Student: What are we starting from?

Tutor: A 72-residue minibinder against a DUF72 domain-containing protein.

Target: MIHVGTSGWSYAHWTNVLYPEGLLPRQRLDVYARHFATVELNASYYRWPRASAFASWRRRLPAGFSMSVKAPGLLTHVRRLYGPERWTARIARDLARLGDRVGPLLVQLSPHQPIDEPRLAYFLAGLPAGLRVAVELRHPSWHTGRVLDLLERHDAAYCVMSGAHLPCVLRATARFVYVRLHGPDREHLYAGSYSDDDLRWWADRVREWDAQGRDVFAYFNNDGFGHAVRNAATLRHLLRA

Starting binder: MTKEEIIEELDKYQEKLLILIEAYDEIIDDAEKLQKEHPDKITKEIAEKLDEPVDYLTHGAKYIEKMIRKLQ

Every structure and outcome here is a model's prediction, untested by experiment.

Student: How does the binder sit?

Tutor: It binds through two helices. On the first, Leu18 nestles against target Tyr45, Tyr46, Gly73 and Val78, while Glu22 and Asp25 form salt bridges with target Arg90 and Arg47. Glu8 and Asp11 reach target His112. The second helix runs past target Arg47 and Tyr46 to Tyr190.

Student: How does mutating the binder with I21R, I28Y, E32Y and Q72D affect affinity?

Tutor: Predicted affinity falls sharply. Arg21 hydrogen-bonds to the backbone of target Tyr46, but brings positive charge beside target Arg47, where isoleucine was neutral. Tyr28 leans on target Arg50, and Tyr32 and Asp72 contribute little contact. Repulsion is plausible, though four mutations share the blame.

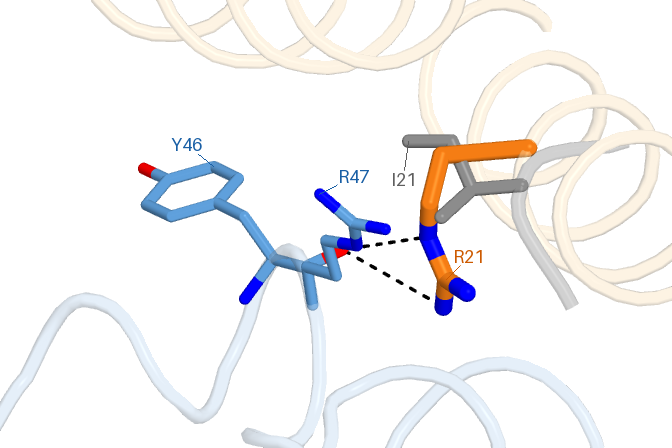
I21R beside target Tyr46 and Arg47, with the old side chain gray, the new one orange and target residues blue. Dashes in these pictures mark polar contacts in a single prediction; some don't hold up in repeat predictions, and the text doesn't count them.

Student: Would E15Y with P53K loosen the grip?

Tutor: No, the predicted grip tightens. Glu15 rested on target Val78; tyrosine's broad ring covers His77 as well. Lys53, like the proline, makes no lasting contact, though binder Asp55 gains a salt bridge to target Arg47. The ring seems the likelier contributor, and both mutations enter the parent, the design we build on.

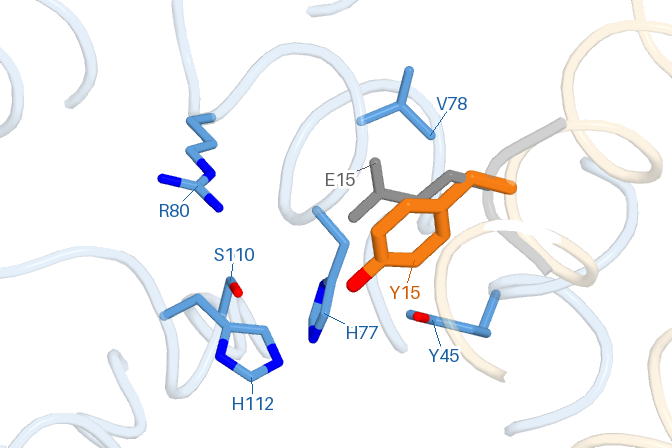
E15Y with target His77, Val78 and nearby residues.

Student: Could I21K and V54S give a tighter hold?

Tutor: No, a much looser one is expected. Both original side chains lay against target Arg47. Lysine puts a like charge beside it, and the small serine hardly reaches it. Again, a cation at 21 accompanies a large loss.

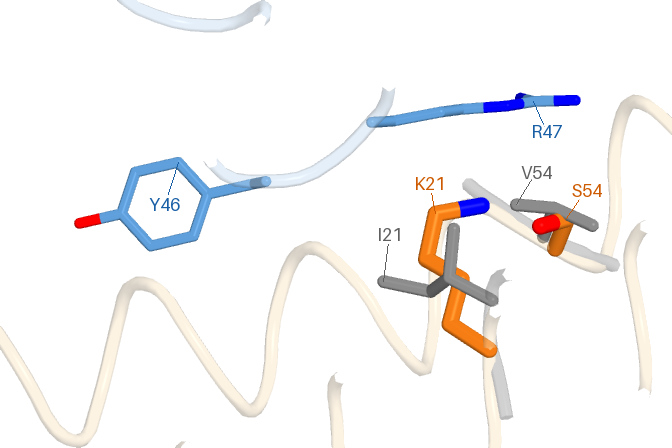
I21K and V54S near target Tyr46 and Arg47.

Student: Does the Q14K, I19V variant bind more tightly than the parent?

Tutor: No, about as tightly, by prediction. Gln14 only grazed target Tyr45, whereas lysine lies against it and forms a hydrogen bond. The shorter Val19 mostly withdraws from target Val78. These may cancel, or neither may matter much. The parent stays.

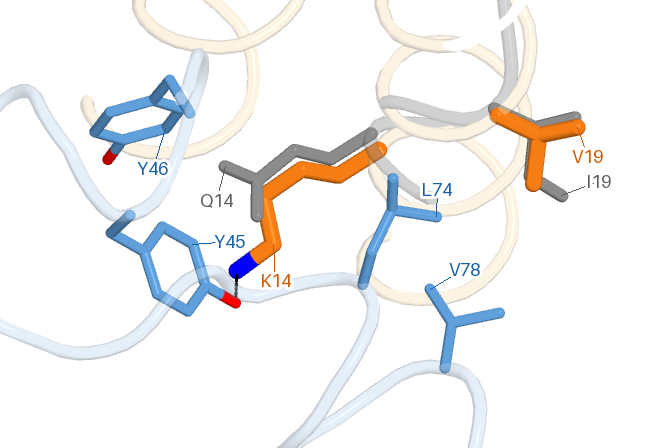
Q14K and I19V with target Tyr45, Tyr46, Leu74 and Val78.

Student: What do E26R and A61V do to affinity?

Tutor: Computed affinity decreases. The parent's Glu26 pairs with target Arg86, and reversing the charge removes that bridge. Val61 touches target Tyr46, as alanine did. New contacts appear elsewhere, but apparently cannot offset the lost pairing or the extra bulk at 61.

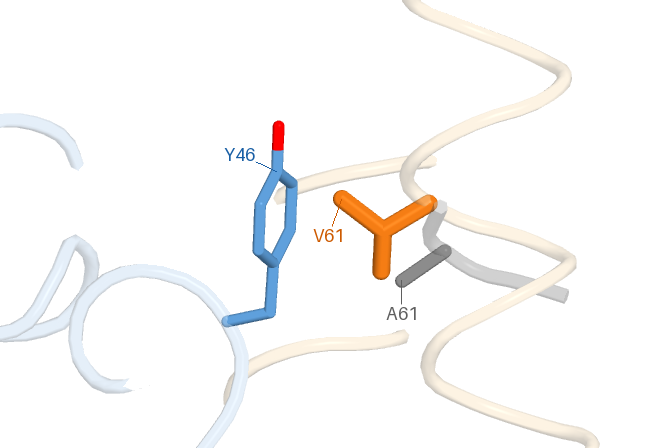
A61V against target Tyr46.

Student: Would the binder lose grip with E8N, Y15H, V54M and A61T?

Tutor: Yes, the modelled grip loosens. His15 keeps target Val78 but loses His77, and Asn8 slips away from target His112. Met54 and Thr61 retain their predecessors' contacts, while binder Asp55 loses its bridge to target Arg47. Thinner coverage along the first helix may contribute.

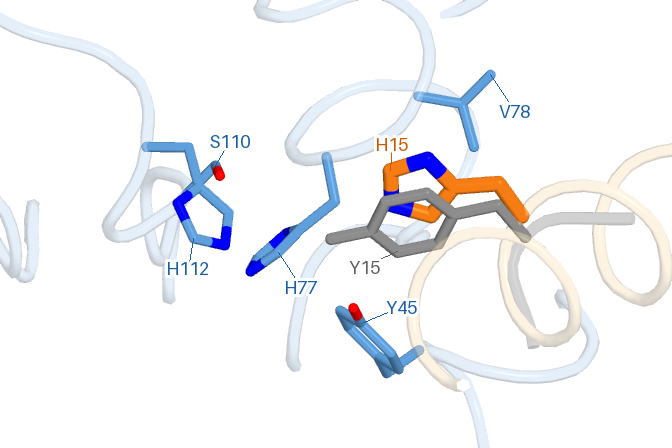
Y15H near target His77 and Val78.

Student: Could L18K and T58L strengthen the hold?

Tutor: No, the predicted hold is far weaker, and the model cannot place the binder reliably, so there are no new contacts to read. Leu18 sat against target Tyr46 and Gly73, where burying a charge would probably be costly. Leucine might also crowd position 58, where threonine just brushed target Tyr46 and Arg47.

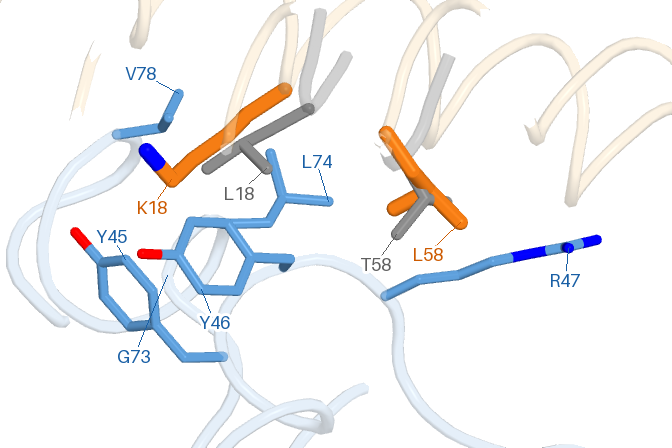
L18K and T58L with target Tyr45, Tyr46, Arg47, Gly73, Leu74 and Val78.

Student: With D11E, L18F, V54A and K62Q, is binding tighter than the parent's?

Tutor: Yes, it is predicted to be tighter. Where the parent's leucine met target Tyr46 and Gly73, Phe18 also reaches Tyr45 and Val78. Glu11 preserves the hydrogen bond to target His112, and Gln62 stays on target Tyr46. Ala54 recedes from target Arg47 as binder Thr58 settles against it. An aromatic ring filling a largely nonpolar site is an appealing explanation, but it isn't isolated. All four carry forward.

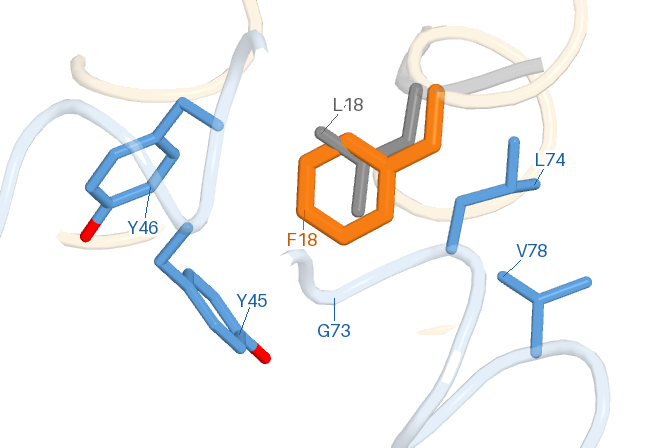
L18F among target Tyr45, Tyr46, Gly73, Leu74 and Val78.

Student: What is the effect of I19V with R69N?

Tutor: There is no discernible change in predicted affinity, so the parent stands. Val19 again gives up target Val78, and Asn69 rests on target Tyr190, as arginine did. Both positions seem to have some latitude.

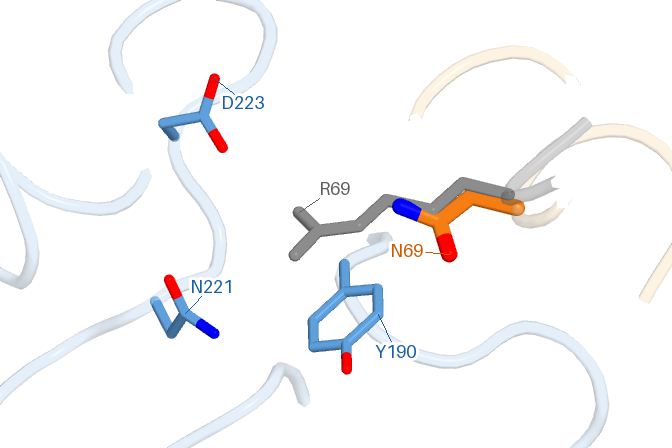
R69N near target Tyr190, Asn221 and Asp223.

Student: Would I19L, E22Y, D25E and D51T cost grip?

Tutor: Yes, a looser grip is expected. Tyr22 gains target Trp87 and a hydrogen bond to the Trp48 backbone, but forfeits the Arg90 salt bridge. Thr51 loses aspartate's bridge and hydrogen bond to target Arg47. Glu25 keeps its bridges, and Leu19 shifts from target Val78 to Leu74. The new packing seems a poor trade for the charge pairs.

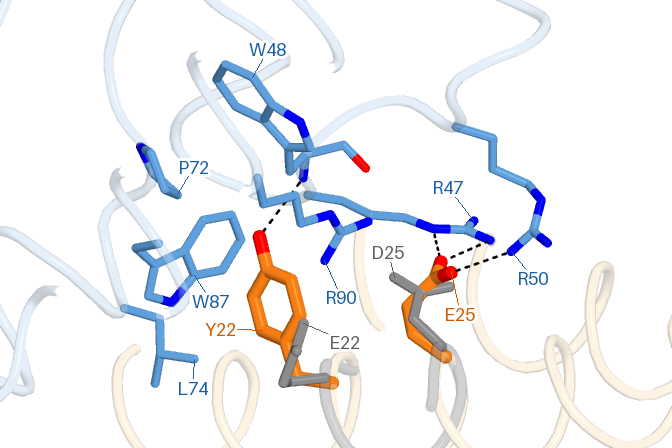
E22Y and D25E near target Arg47, Trp48, Arg50, Leu74, Trp87 and Arg90.

Student: Could Y15L, F18I, I21M and I28E tighten the hold?

Tutor: No, the computed hold is much looser. Leu15 loses target His77, and Ile18 exchanges target Val78 for Leu74. Met21 stays on target Arg47. Glu28 gains bridges to target Arg47 and Arg50, but binder Glu22, Asp25 and Glu26 each lose one. Removing both rings may matter, as may those broken pairs.

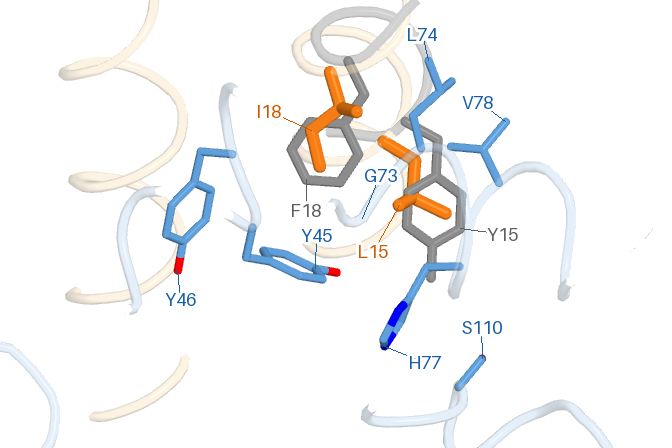
F18I and Y15L with target Tyr45, Tyr46, Gly73, Leu74, His77 and Val78.

Student: Does a variant with E22K, E26D, E32A and A54I bind more tightly?

Tutor: No, less tightly, in the model. Lys22 faces target Arg90 with a like charge in place of a salt bridge. The shorter Asp26 loses target Arg86, and Ala32 loses target Arg50. Ile54 adds contact with target Arg47, which presumably cannot repay the electrostatic cost.

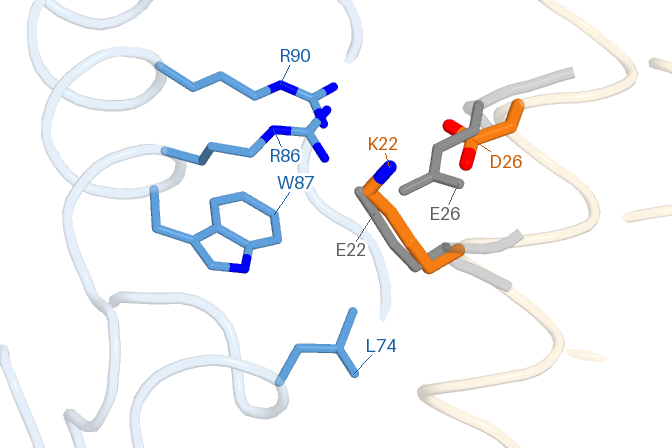
E22K and E26D near target Leu74, Arg86, Trp87 and Arg90.

Student: How does affinity respond to Q14M, Y15M, E22D and E26V?

Tutor: Predicted affinity is about level, and the parent is kept. Met15 spans target His77 and Val78 as tyrosine did, so reach may count more than aromaticity there. Met14 remains peripheral. Asp22 gives up target Arg90 but takes over Arg86, which Val26 releases, perhaps cushioning the change.

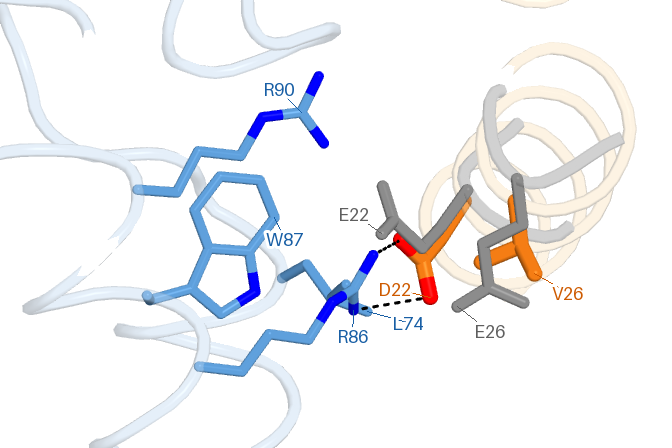
E22D and E26V near target Leu74, Arg86, Trp87 and Arg90.

Student: Would E8D and A61D weaken the grip?

Tutor: Yes, the predicted grip slackens. Asp8, a carbon shorter than glutamate, falls back from target His112. Asp61 presses a carboxylate against target Tyr46, which alanine only skimmed. Either the lost reach or the cost of shielding that charge from water could be responsible.

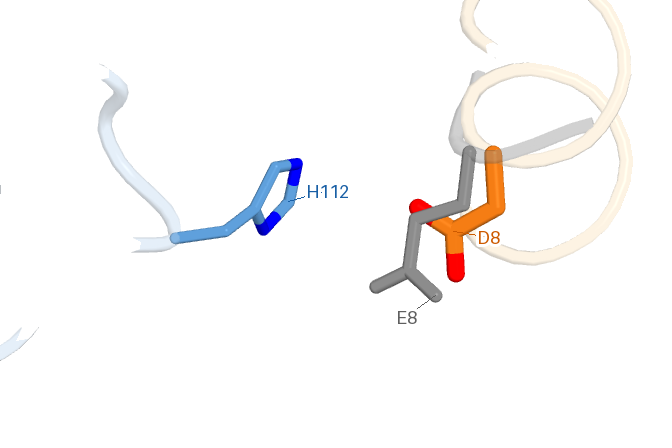
E8D beside target His112.

Student: Could E22K, A54M, A61N and R69T improve the hold?

Tutor: No, it is expected to be far looser. Lys22 stays on target Leu74 without the Arg90 bridge, and binder Glu26 loses target Arg86. Met54, Asn61 and Thr69 add contact with target Arg47, Tyr46 and Leu189, respectively. Lysine at 22 is again a suspect, though the contacts don't clearly explain why this loss is larger.

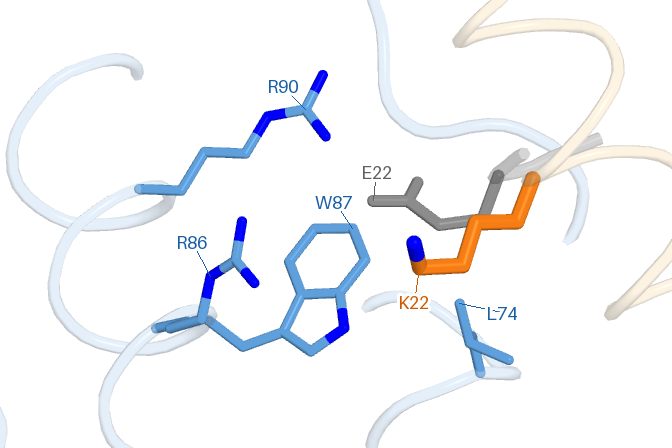
E22K near target Leu74, Arg86, Trp87 and Arg90.

Student: Does the I21V, I28R variant bind more tightly than the parent?

Tutor: No, just about as tightly, by computation, so it isn't adopted. Val21 keeps the contact with target Arg47. Unlike the outlying Ile28, Arg28 lies against target Arg50, close to both arginines' charges. Binder Asp25 and Asp29 lose their bridges to Arg50, while Asp51 gains one. Perhaps this edge can rearrange around a cation.

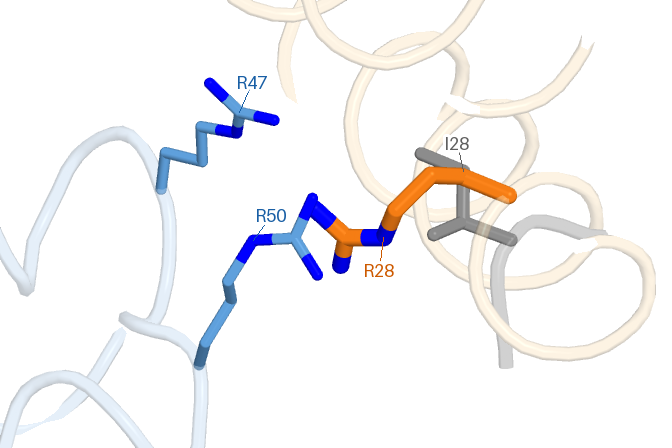
I28R near target Arg47 and Arg50.

Student: What do I19R, A54Q, T58V and Q72S do to affinity?

Tutor: Modelled affinity drops. Arg19 gives up isoleucine's packing against target Val78, and Val58 keeps target Arg47 but loses Tyr46. Gln54 gains contact with Arg47, and Ser72 makes a backbone hydrogen bond with target His188. Since valine is tolerated at 19, arginine's charge or size is a likelier problem than the lost contact, though no single cause is established.

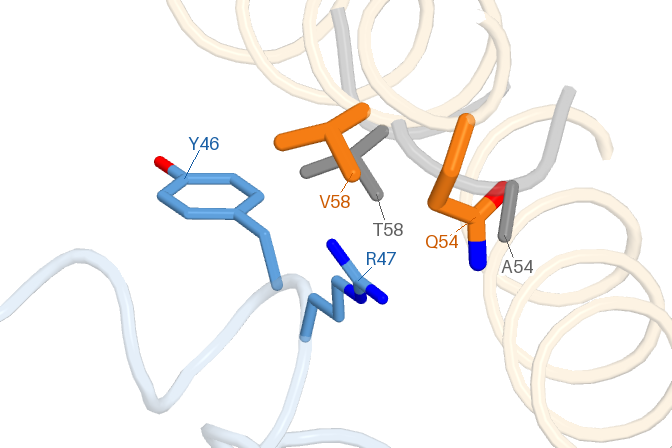
T58V and A54Q near target Tyr46 and Arg47.

Student: Which design comes out best overall?

Tutor: The round eight parent, carrying D11E, E15Y, L18F, P53K, V54A and K62Q. It is predicted to bind better than the start, with a confidently modelled interface.

Final binder: MTKEEIIEELEKYQYKLFILIEAYDEIIDDAEKLQKEHPDKITKEIAEKLDEKADYLTHGAQYIEKMIRKLQ

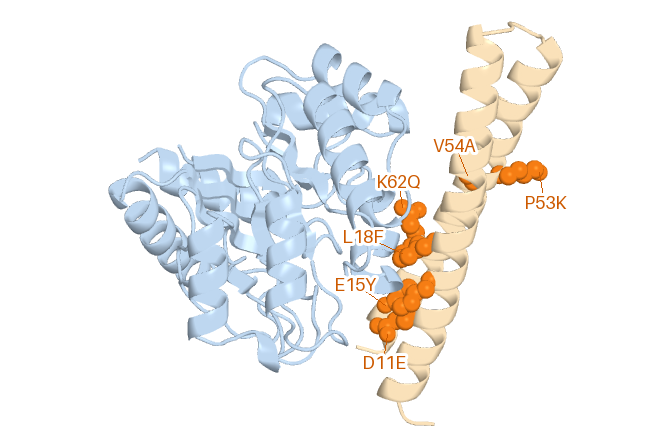
The final complex, with the target pale blue, the binder pale orange and side chains that differ from the start as orange spheres.

Student: So what does this target want from a binder?

Tutor: The predictions favor a nonpolar center flanked by acids, though every lesson comes from combined mutations. Binder position 18 suits phenylalanine against target Tyr45, Tyr46, Gly73 and Val78. Position 15 suits tyrosine or methionine, spanning target His77 and Val78. Position 21 suits isoleucine or valine against target Arg47.

Acids at binder 22, 25, 26 and 51 answer the target's Arg90, Arg50, Arg86 and Arg47, with some exchange of partners tolerated. Glutamate at 8 reaches target His112 where shorter side chains fall away.

The predictions advise against positive charge at binder 18, 21 and 22, and less firmly at 19 and 26. They also favor keeping alanine at 61, since every variant that enlarges it fares worse.